The binder covers a patch of β-strands and adjoining loops on a bacterial DUF1801 domain-containing protein, where aromatic side chains lie among lysines, arginines and glycines. Every structure and binding verdict here comes from computation rather than experiment.

Target: MAYEQKTKVEELGVREYILGLEPERRRDDALKILEIYEQECPWPAKLWSGGMIGFGEYHYTYKTGHSGNAMRVGFAPRKPKFSIYTWLEEDERADLLARFGKHSTGVGCIYINKLADIDQEVLREMIRAAIRGMEKHYPEEK

Starting antibody Fv: VH: EVQLQQSGTVLARPGTSVKMSCKASGYDSIFYSIHWVKQRPGQGLEWIGSIFPFFGIINYKQKFKGKAKLTAVTSASTAYMEVNSLTNEDSAVYYCTRSDEDDDGYYWGQGTLVTVSA VL: DIQMTQTTSSLSASLGDRVTIGCRASQDNIIGVNWYQQKPDGAVRLLIYYSDYLASGVPSRFSGSGSGTHFSLTISNLEQEDIGTYFCHQYYNDRLTFGSGTKLEIK

Modelled complex:
């Protein structure tokens, strides 16, 4: 069976996707989070499959030769939460999360219920830290 | 839909090691974690640790640090756990469970029975 | 770490009954809890995720509720196949935590 990457860039625009979200408060939070990411990221937002809003792109290759592309940072407006897709060094992660506000964690991502529950400046710090970490491991090609 | 197939029953002697596997099949996500869970006879479920292959993140419950070793071969969609220095307390069913972080998928393997006896 | 408490270790009920199994977390976690059924043969099945979302293929007689630190699983119209042990479970700080389980038996 041929390998097929599940997560791919979609044709639908990010803002079009967000404007279809319900209820209005979730839509408004998604727009504000988008603005925060756009201000911190040097790349435009793209809608990836599964409702993920991603910034930047890197190419990965497994030792067996399987390869694909993924976003460098991003978020997803999920129901009932927002998923924050960041990669943070362990010591930076602990410091940032201690100051972030109300959240939960899974391996490799952070969940928030609503934007009002967290410190937006800490979110900006987290995005910047994740961009640095991704660049260290997957430098952009020139 | 992801299905998890775990390796078969292991009969082991005290002091040896066992390495068990957990293979995912079906359409796959890149944003997932594999967790390993221990259940002794008549007991509840105990988390051992997790691996997030995309970022190379591995976490262990403190009592299992140095006792269990988690690895993954992403090209084969297979996660592994090795348990060393086996004693009777390690006799248990070991489950792998997978959480797909990007679509809220939650999957469990069928379990691997490990029996340690002299 | 979060502690998950299921104070009822076993529960005996009759076919057709409505049973409720409780679970308490030591801290508020915004994702809530998952509920799992473990059959007598050891097979584990997800029933409920995010506290009240029914997992695919699970009968609608199962339902979840609760928020914050108090959660429950309800089985209406109890059937023979519902025999097993029910666990609540939660992510917190990259770790899984399980309740001790509630064994359900049919009278």
């Amino acid at each position: 069976m041929a390998y097929e990457q599940k997560t791919k860039v979609e044709e639908l625009g990010v803002r079009e996707y967000i404007l279809g979200l319900e209820p209005e408060r979730r839509r408004d939070d998604a727009l504000k989070i988008l603005e925060i990411y756009e201000q911190e990221c040097p790349w435009p937002a793209k809608l990836w499959s599964g409702g993920m809003i991603g910034f930047g792109e890197y190419h990965y290759t497994y030792k067996t030769g399987h390869s694909g592309n993924a976003m460098r940072v991003g978020f997803a407006p999920r129901k009932p939460k927002f998923s924050i897709y960041t990669w943070l060094e362990e010591d930076e992660r602990a410091d940032l999360l201690a100051r972030f506000g109300k959240h939960s964690t899974g391996v490799g991502c952070i969940y928030i219920n609503k934007l009002a529950d967290i410190d937006q400046e800490v979110l900006r710090e987290m995005i910047r830290a994740a961009i640095r970490g991704m660049e260290k491991h997957y430098p952009e090609e020139k | 839909e992801v299905q998890l197939q775990q390796s078969g029953t292991v009969l082991a002697r005290p002091g040896t090691s066992v390495k068990m596997s957990c293979k995912a099949s079906g359409y796959d996500s890149i944003f997932y974690s594999i967790h390993w869970v221990k259940q002794r006879p008549g007991q509840g479920l105990e988390w051992i640790g997790s691996i997030f292959p995309f970022f190379g993140i591995i976490n262990y419950k403190q009592k299992f640090k140095g006792k269990a070793k988690l690895t993954a071969v992403t090209s084969a969609s297979t996660a592994y756990m090795e348990v060393n220095s086996l004693t009777n307390e390690d006799s248990a069913v070991y489950y792998c469970t997978r959480s797909d972080e990007d679509d809220d998928g939650y999957y469990w393997g069928q379990g691997t029975l490990v029996t340690v006896s002299a | 770490d979060i502690q998950m408490t299921q104070t009822t270790s076993s529960l005996s009920a009759s076919l057709g009954d409505r049973v409720t199994i409780g679970c308490r977390a030591s801290q508020d976690n915004i994702i809530g809890v998952n509920w799992y059924q473990q059959k007598p043969d050891g097979a584990v099945r997800l029933l409920i995720y995010y506290s009240d979302y029914l997992a695919s293929g699970v009968p609608s007689r199962f339902s979840g509720s609760g928020s914050g630190t108090h959660f429950s699983l309800t089985i209406s119209n109890l059937e023979q196949e519902d025999i097993g042990t029910y666990f609540c479970h939660q992510y917190y700080n990259d770790r899984l935590t399980f309740g001790s389980g509630t064994k359900l038996e049919i009278k």

Numbering is sequential along each chain. Binder residues are marked VH or VL, and unmarked residues belong to the target.

## VH D103Y

VH D103, in CDR-H3, forms a salt bridge with K6. With VH D103Y in place, the target is predicted to be engaged as well as by the starting design, which remains the running best. The tyrosine only grazes V107, but the pose shifts and VH D102 pairs with R78, perhaps offsetting the lost bridge.

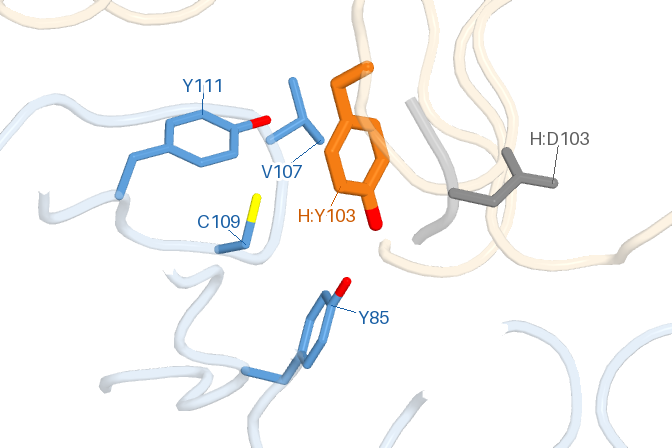
VH D103Y near Y85, V107, C109 and Y111, with the old binder laid onto the new pose, the old side chain gray, the new one orange and the target blue. Throughout, dashed lines are the polar contacts of just the one model drawn; the text counts only contacts that most of the models share.

## VH Y27L/VL D94L

VH Y27, in CDR-H1, lies against E4, Q5 and K6, hydrogen bonding to the K6 backbone. VL D94, in CDR-L3, pairs with R93 and touches V107. The predicted verdict on this variant is destabilizing for binding. No reliable pose emerges. Leucine can supply neither polar interaction, but either mutation could be responsible.

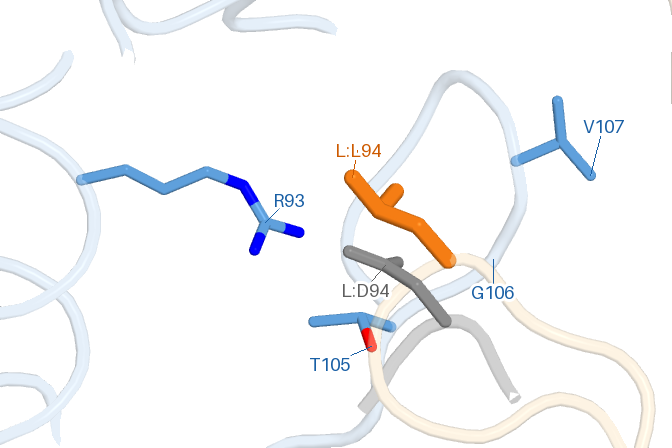
VL D94L near R93, T105, G106 and V107.

## VH S29F

VH S29, in CDR-H1, has no lasting contact with the target. Modeled as phenylalanine, it appears to impair binding. The complex is too uncertain for contacts to explain this, though a bulky ring might disturb the loop.

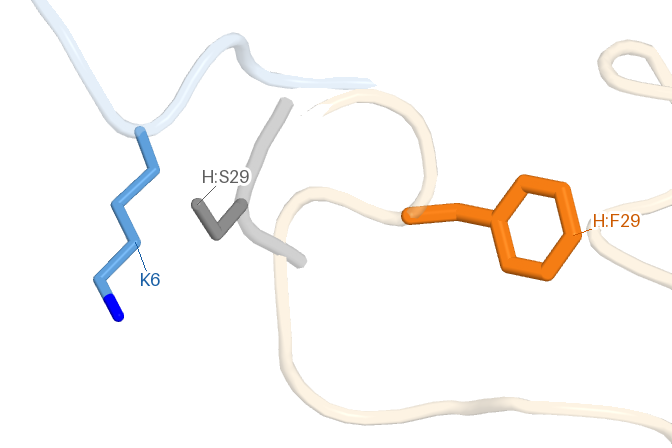
VH S29F near K6, with the variant laid onto the earlier pose.

## VH F55Y/VL D94G

VH F55, in CDR-H2, rests on W87, and VL D94 holds R93 and V107. With both mutations in place, the target is predicted to be engaged better, and this becomes the running best.

The tyrosine keeps W87 and adds G108, while the glycine makes a backbone-to-backbone hydrogen bond with G106. Removing the side chain plausibly lets the two main chains approach. The pose shifts, bringing VH F31 onto Y85, VH I57 onto W87 and VH D28 onto K6, which VH Y27 and VH D103 release. This variant alone cannot divide the credit.

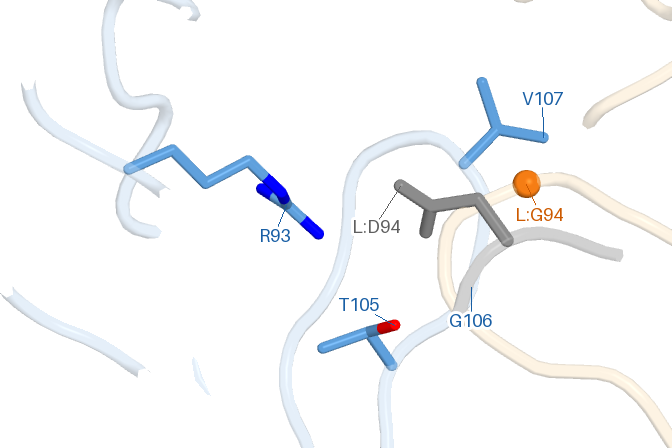
VL D94G near R93, T105, G106 and V107.

## VL Y91A

VL Y91, in CDR-L3, sits against G106. Its replacement by alanine is predicted to be neutral for binding, and the running best stands. Alanine merely brushes S104 and T105, suggesting that the ring contributes little net benefit.

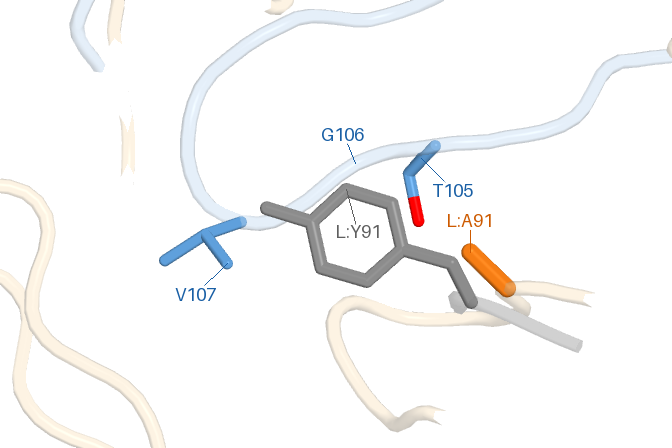
VL Y91A near T105, G106 and V107.

## VL I30T

VL I30, in CDR-L1, nestles among K102, H103, S104, I112 and N113, with a backbone hydrogen bond to S104. Modeled as threonine, it appears to leave binding unaffected and is not kept. Threonine retains K102 and hydrogen bonds with H103 and N113, so polar contacts may compensate for reduced packing.

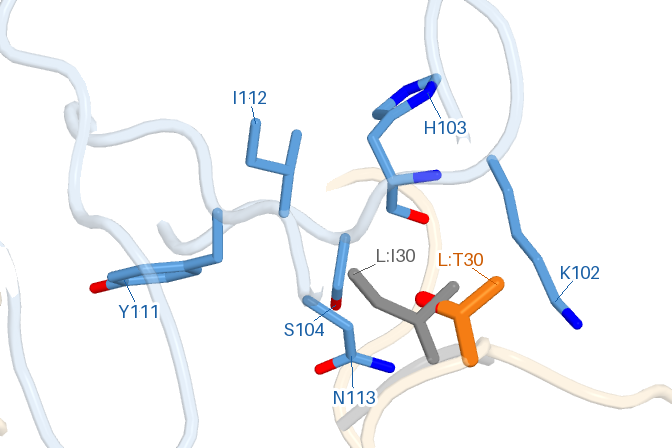
VL I30T among K102, H103, S104, Y111, I112 and N113.

## VH F31M/VL N93S

VH F31, in CDR-H1, covers M52, M71, Y85 and C109. VL N93, in CDR-L3, hydrogen bonds to the target's R93 and, through its backbone, to T105. With both replaced, predicted engagement matches the running best, which stays. Methionine keeps only Y85, and serine preserves a backbone bond to T105. VH D102 moves onto M52, possibly making up some of the loss.

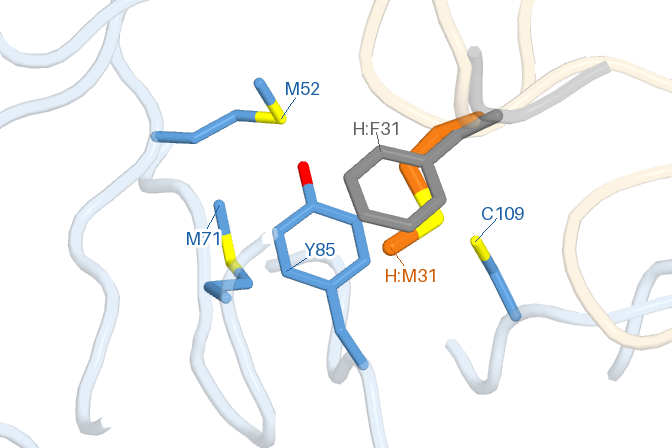
VH F31M near M52, M71, Y85 and C109.

## VH D28Y/VH I30V

In CDR-H1, VH D28 forms a salt bridge with K6 and VH I30 touches Q5. The computed verdict is neutral for binding, so neither mutation is kept. Tyrosine spreads over E4, Q5 and Y62, while valine scarcely reaches Y60. This looks like an even exchange of charge pairing for packing.

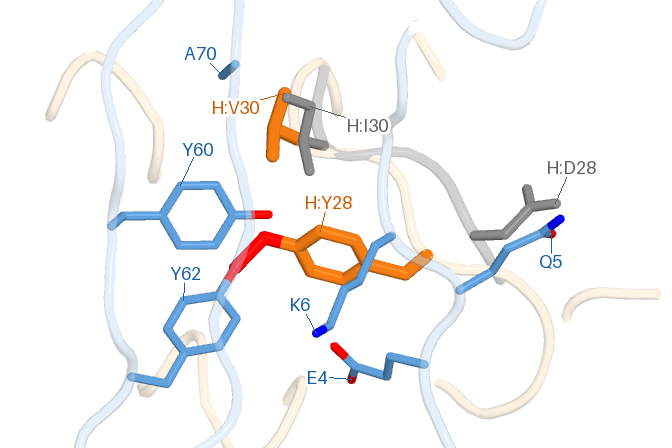
VH D28Y/VH I30V near E4, Q5, K6, Y60, Y62 and A70.

## VL I31V

VL I31, in CDR-L1, contacts S104 in the running best. Modeled as valine, it appears to leave binding unchanged and is not carried forward. Valine meets K81 and Y111, but neighboring VL I30 loses its packing against S104, which may cancel the gain.

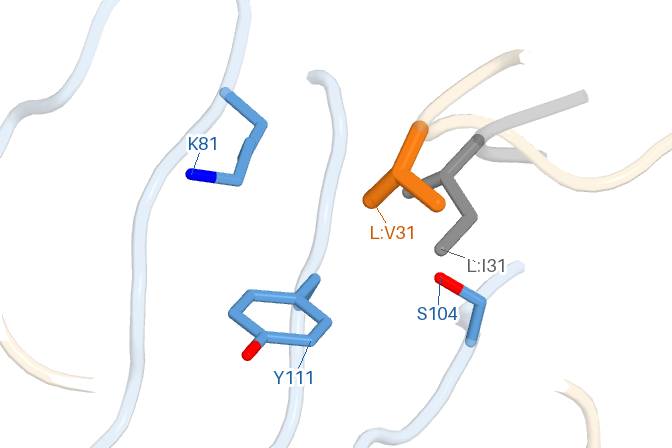
VL I31V near K81, S104 and Y111.

## VH D102S/VL D28E

VH D102, in CDR-H3, leans on Y85 and bonds to R78 through its backbone. VL D28, in CDR-L1, pairs with K102. With both mutations, the target is predicted to be engaged about as well as before, and the running best holds. Serine keeps the R78 bond, as main-chain chemistry allows, while glutamate finds no steady partner. Neither aspartate seems essential in this pose.

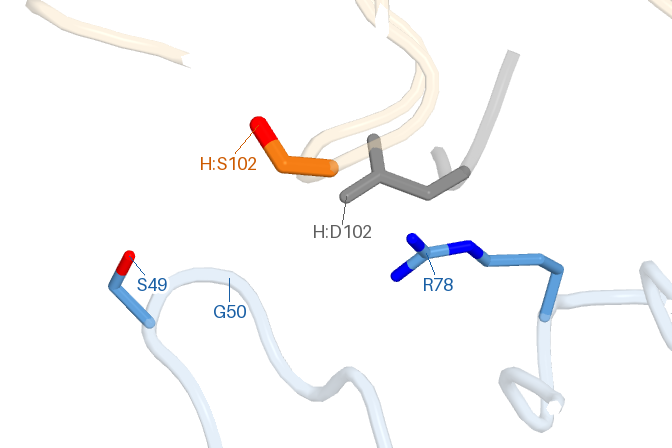
VH D102S near S49, G50 and R78, with the old binder laid onto the new pose.

## VL Y53V/VL G94M

VL Y53, in CDR-L2, rests on P80, and VL G94 bonds to the G106 backbone. This variant is predicted to be destabilizing for binding and is dropped. Its pose is unreliable. Methionine may crowd the close backbone approach, consistent with the earlier leucine variant, but both came with a second mutation, and losing the ring on P80 could matter as much.

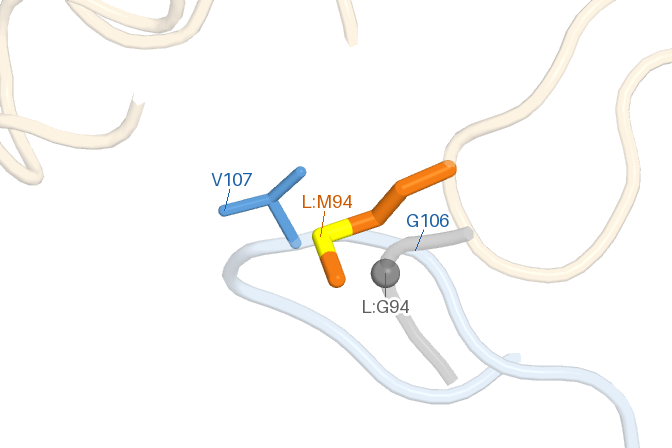
VL G94M near G106 and V107.

## VL I31L

Here VL I31, the CDR-L1 residue touching S104, becomes leucine. In the model this appears to enhance binding, and it becomes the running best.

Leucine reaches K81, S104 and Y111 together. VL Y53 also picks up K79 and VH Y55 picks up V107, although VH F31 leaves M52 and Y85. Valine reached K81 and Y111 without benefit, so the advantage probably lies in shape: leucine branches farther from the backbone and may fit better between the lysine's aliphatic stem and the tyrosine ring.

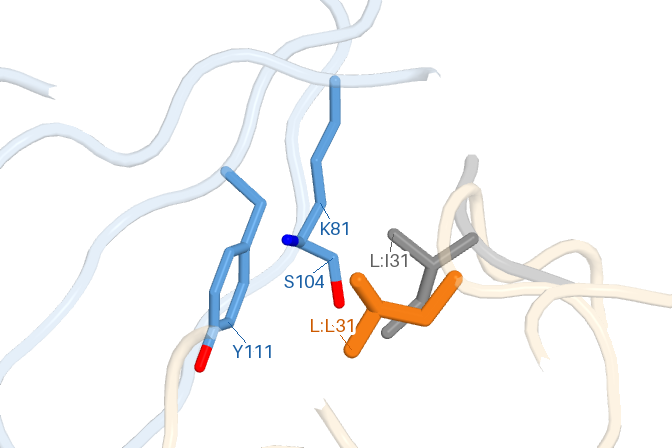
VL I31L near K81, S104 and Y111.

## VH E101S/VL I30R

VH E101, in CDR-H3, lightly contacts G106 through C109 and Y111. VL I30 now fits among K102, H103, S104, Y111, I112 and N113. With both replaced, the target is predicted to be engaged far worse than by the running best. No dependable pose remains. A long, positive arginine beside K102 may be unwelcome where compact isoleucine and threonine both fit, but the loss of the glutamate cannot be ruled out as the cause.

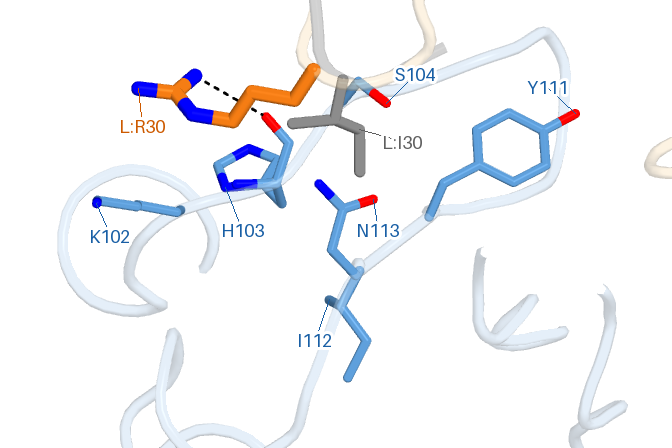
VL I30R near K102, H103, S104, Y111, I112 and N113.

## VH Y55F

VH Y55 now contacts W87, V107 and G108. Reverting it to phenylalanine is predicted to be neutral for binding, and tyrosine stays. The ring keeps V107 and G108 but leaves W87, while VH F31 regains M52. The hydroxyl seems dispensable in this background.

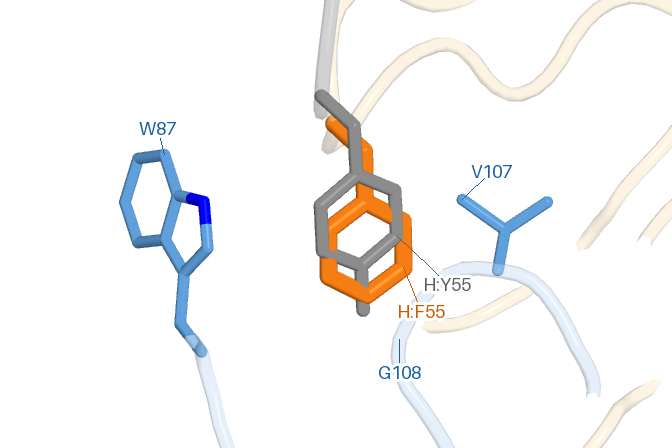
VH Y55F near W87, V107 and G108.

## VL Y91L

VL Y91 still sits against G106. Modeled as leucine, it appears to enhance binding, giving a new running best.

Leucine keeps G106, and the pose shifts so that VH F31 covers M52 and M71 and VH S33 returns to V107, which VH Y55 gives up. Alanine was neutral in an earlier background, so a medium-sized side chain may work by preserving the G106 contact while leaving VH room to settle.

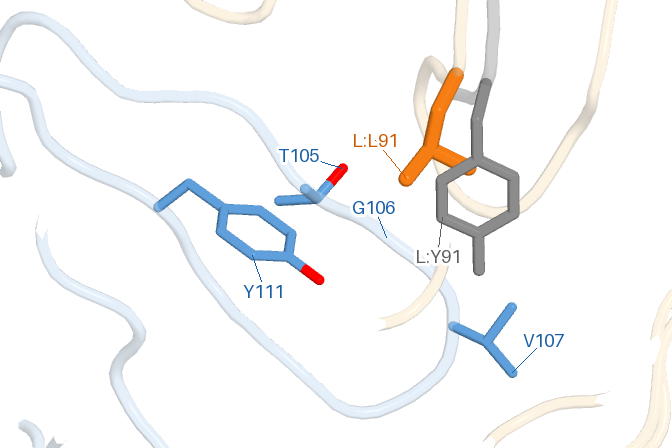
VL Y91L near T105, G106, V107 and Y111.

## VH Y55F with VL L91

In the shifted pose, VH Y55 touches W87 and G108. With phenylalanine in its place, the target is predicted to be engaged worse than by the running best, so tyrosine is retained. Phenylalanine holds W87 but loses G108. The earlier, neutral reversion kept G108, suggesting that the hydroxyl matters when it helps the ring stay against that glycine.

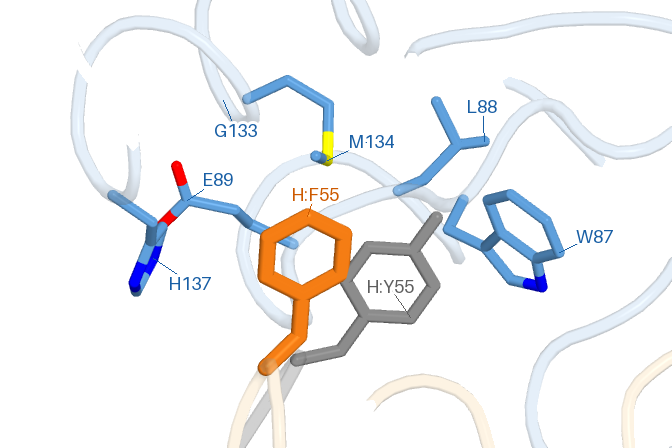
VH Y55F near W87, L88 and E89, with the old binder laid onto the new pose.

## What the target wants

The best design overall carries VH F55Y and VL I31L/Y91L/D94G. It is predicted to bind far better than the start, with moderate confidence in the modeled interface.

Final design: VH: EVQLQQSGTVLARPGTSVKMSCKASGYDSIFYSIHWVKQRPGQGLEWIGSIFPFYGIINYKQKFKGKAKLTAVTSASTAYMEVNSLTNEDSAVYYCTRSDEDDDGYYWGQGTLVTVSA VL: DIQMTQTTSSLSASLGDRVTIGCRASQDNILGVNWYQQKPDGAVRLLIYYSDYLASGVPSRFSGSGSGTHFSLTISNLEQEDIGTYFCHQLYNGRLTFGSGTKLEIK

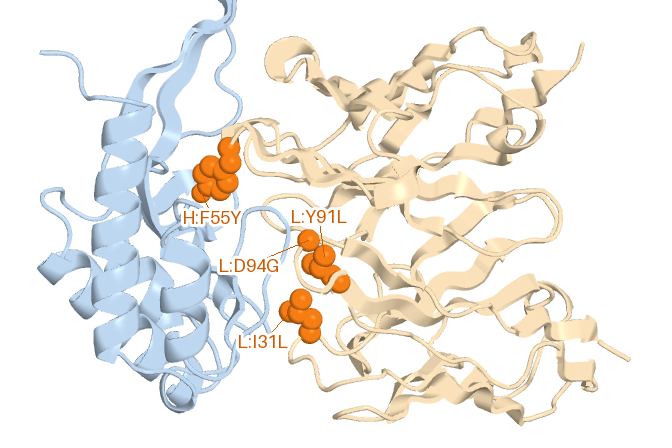
The final complex, with the target pale blue, the binder pale orange and the mutated side chains as orange spheres.

The predictions favor a close fit around the loop from K102 to G108. Glycine at VL 94 bonds to the G106 backbone, leucine at VL 91 packs against the same residue, and VL N93 bonds to T105. VH F52 covers V107 and G108, while tyrosine at VH 55 spans G108 and W87. VH D103, replaceable in the starting pose, ends up hydrogen bonding to the backbone from V107 to C109 and to Y111.

Around this loop, the models favor leucine at VL 31 between K81 and Y111, and a compact residue at VL 30. VL Y50 and VL Y53 lay aromatic rings along K79 and P80, and VH D102 pairs with K81. VH F31 covers M52, M71 and Y85, though methionine was tolerated in an earlier pose.

The predictions disfavor phenylalanine at VH 29 and, in the final pose, at VH 55. They also warn against VH E101S/VL I30R and against leucine or methionine at VL 94, although that evidence comes only from paired mutations. Salt bridges to K6 and R93 appear expendable.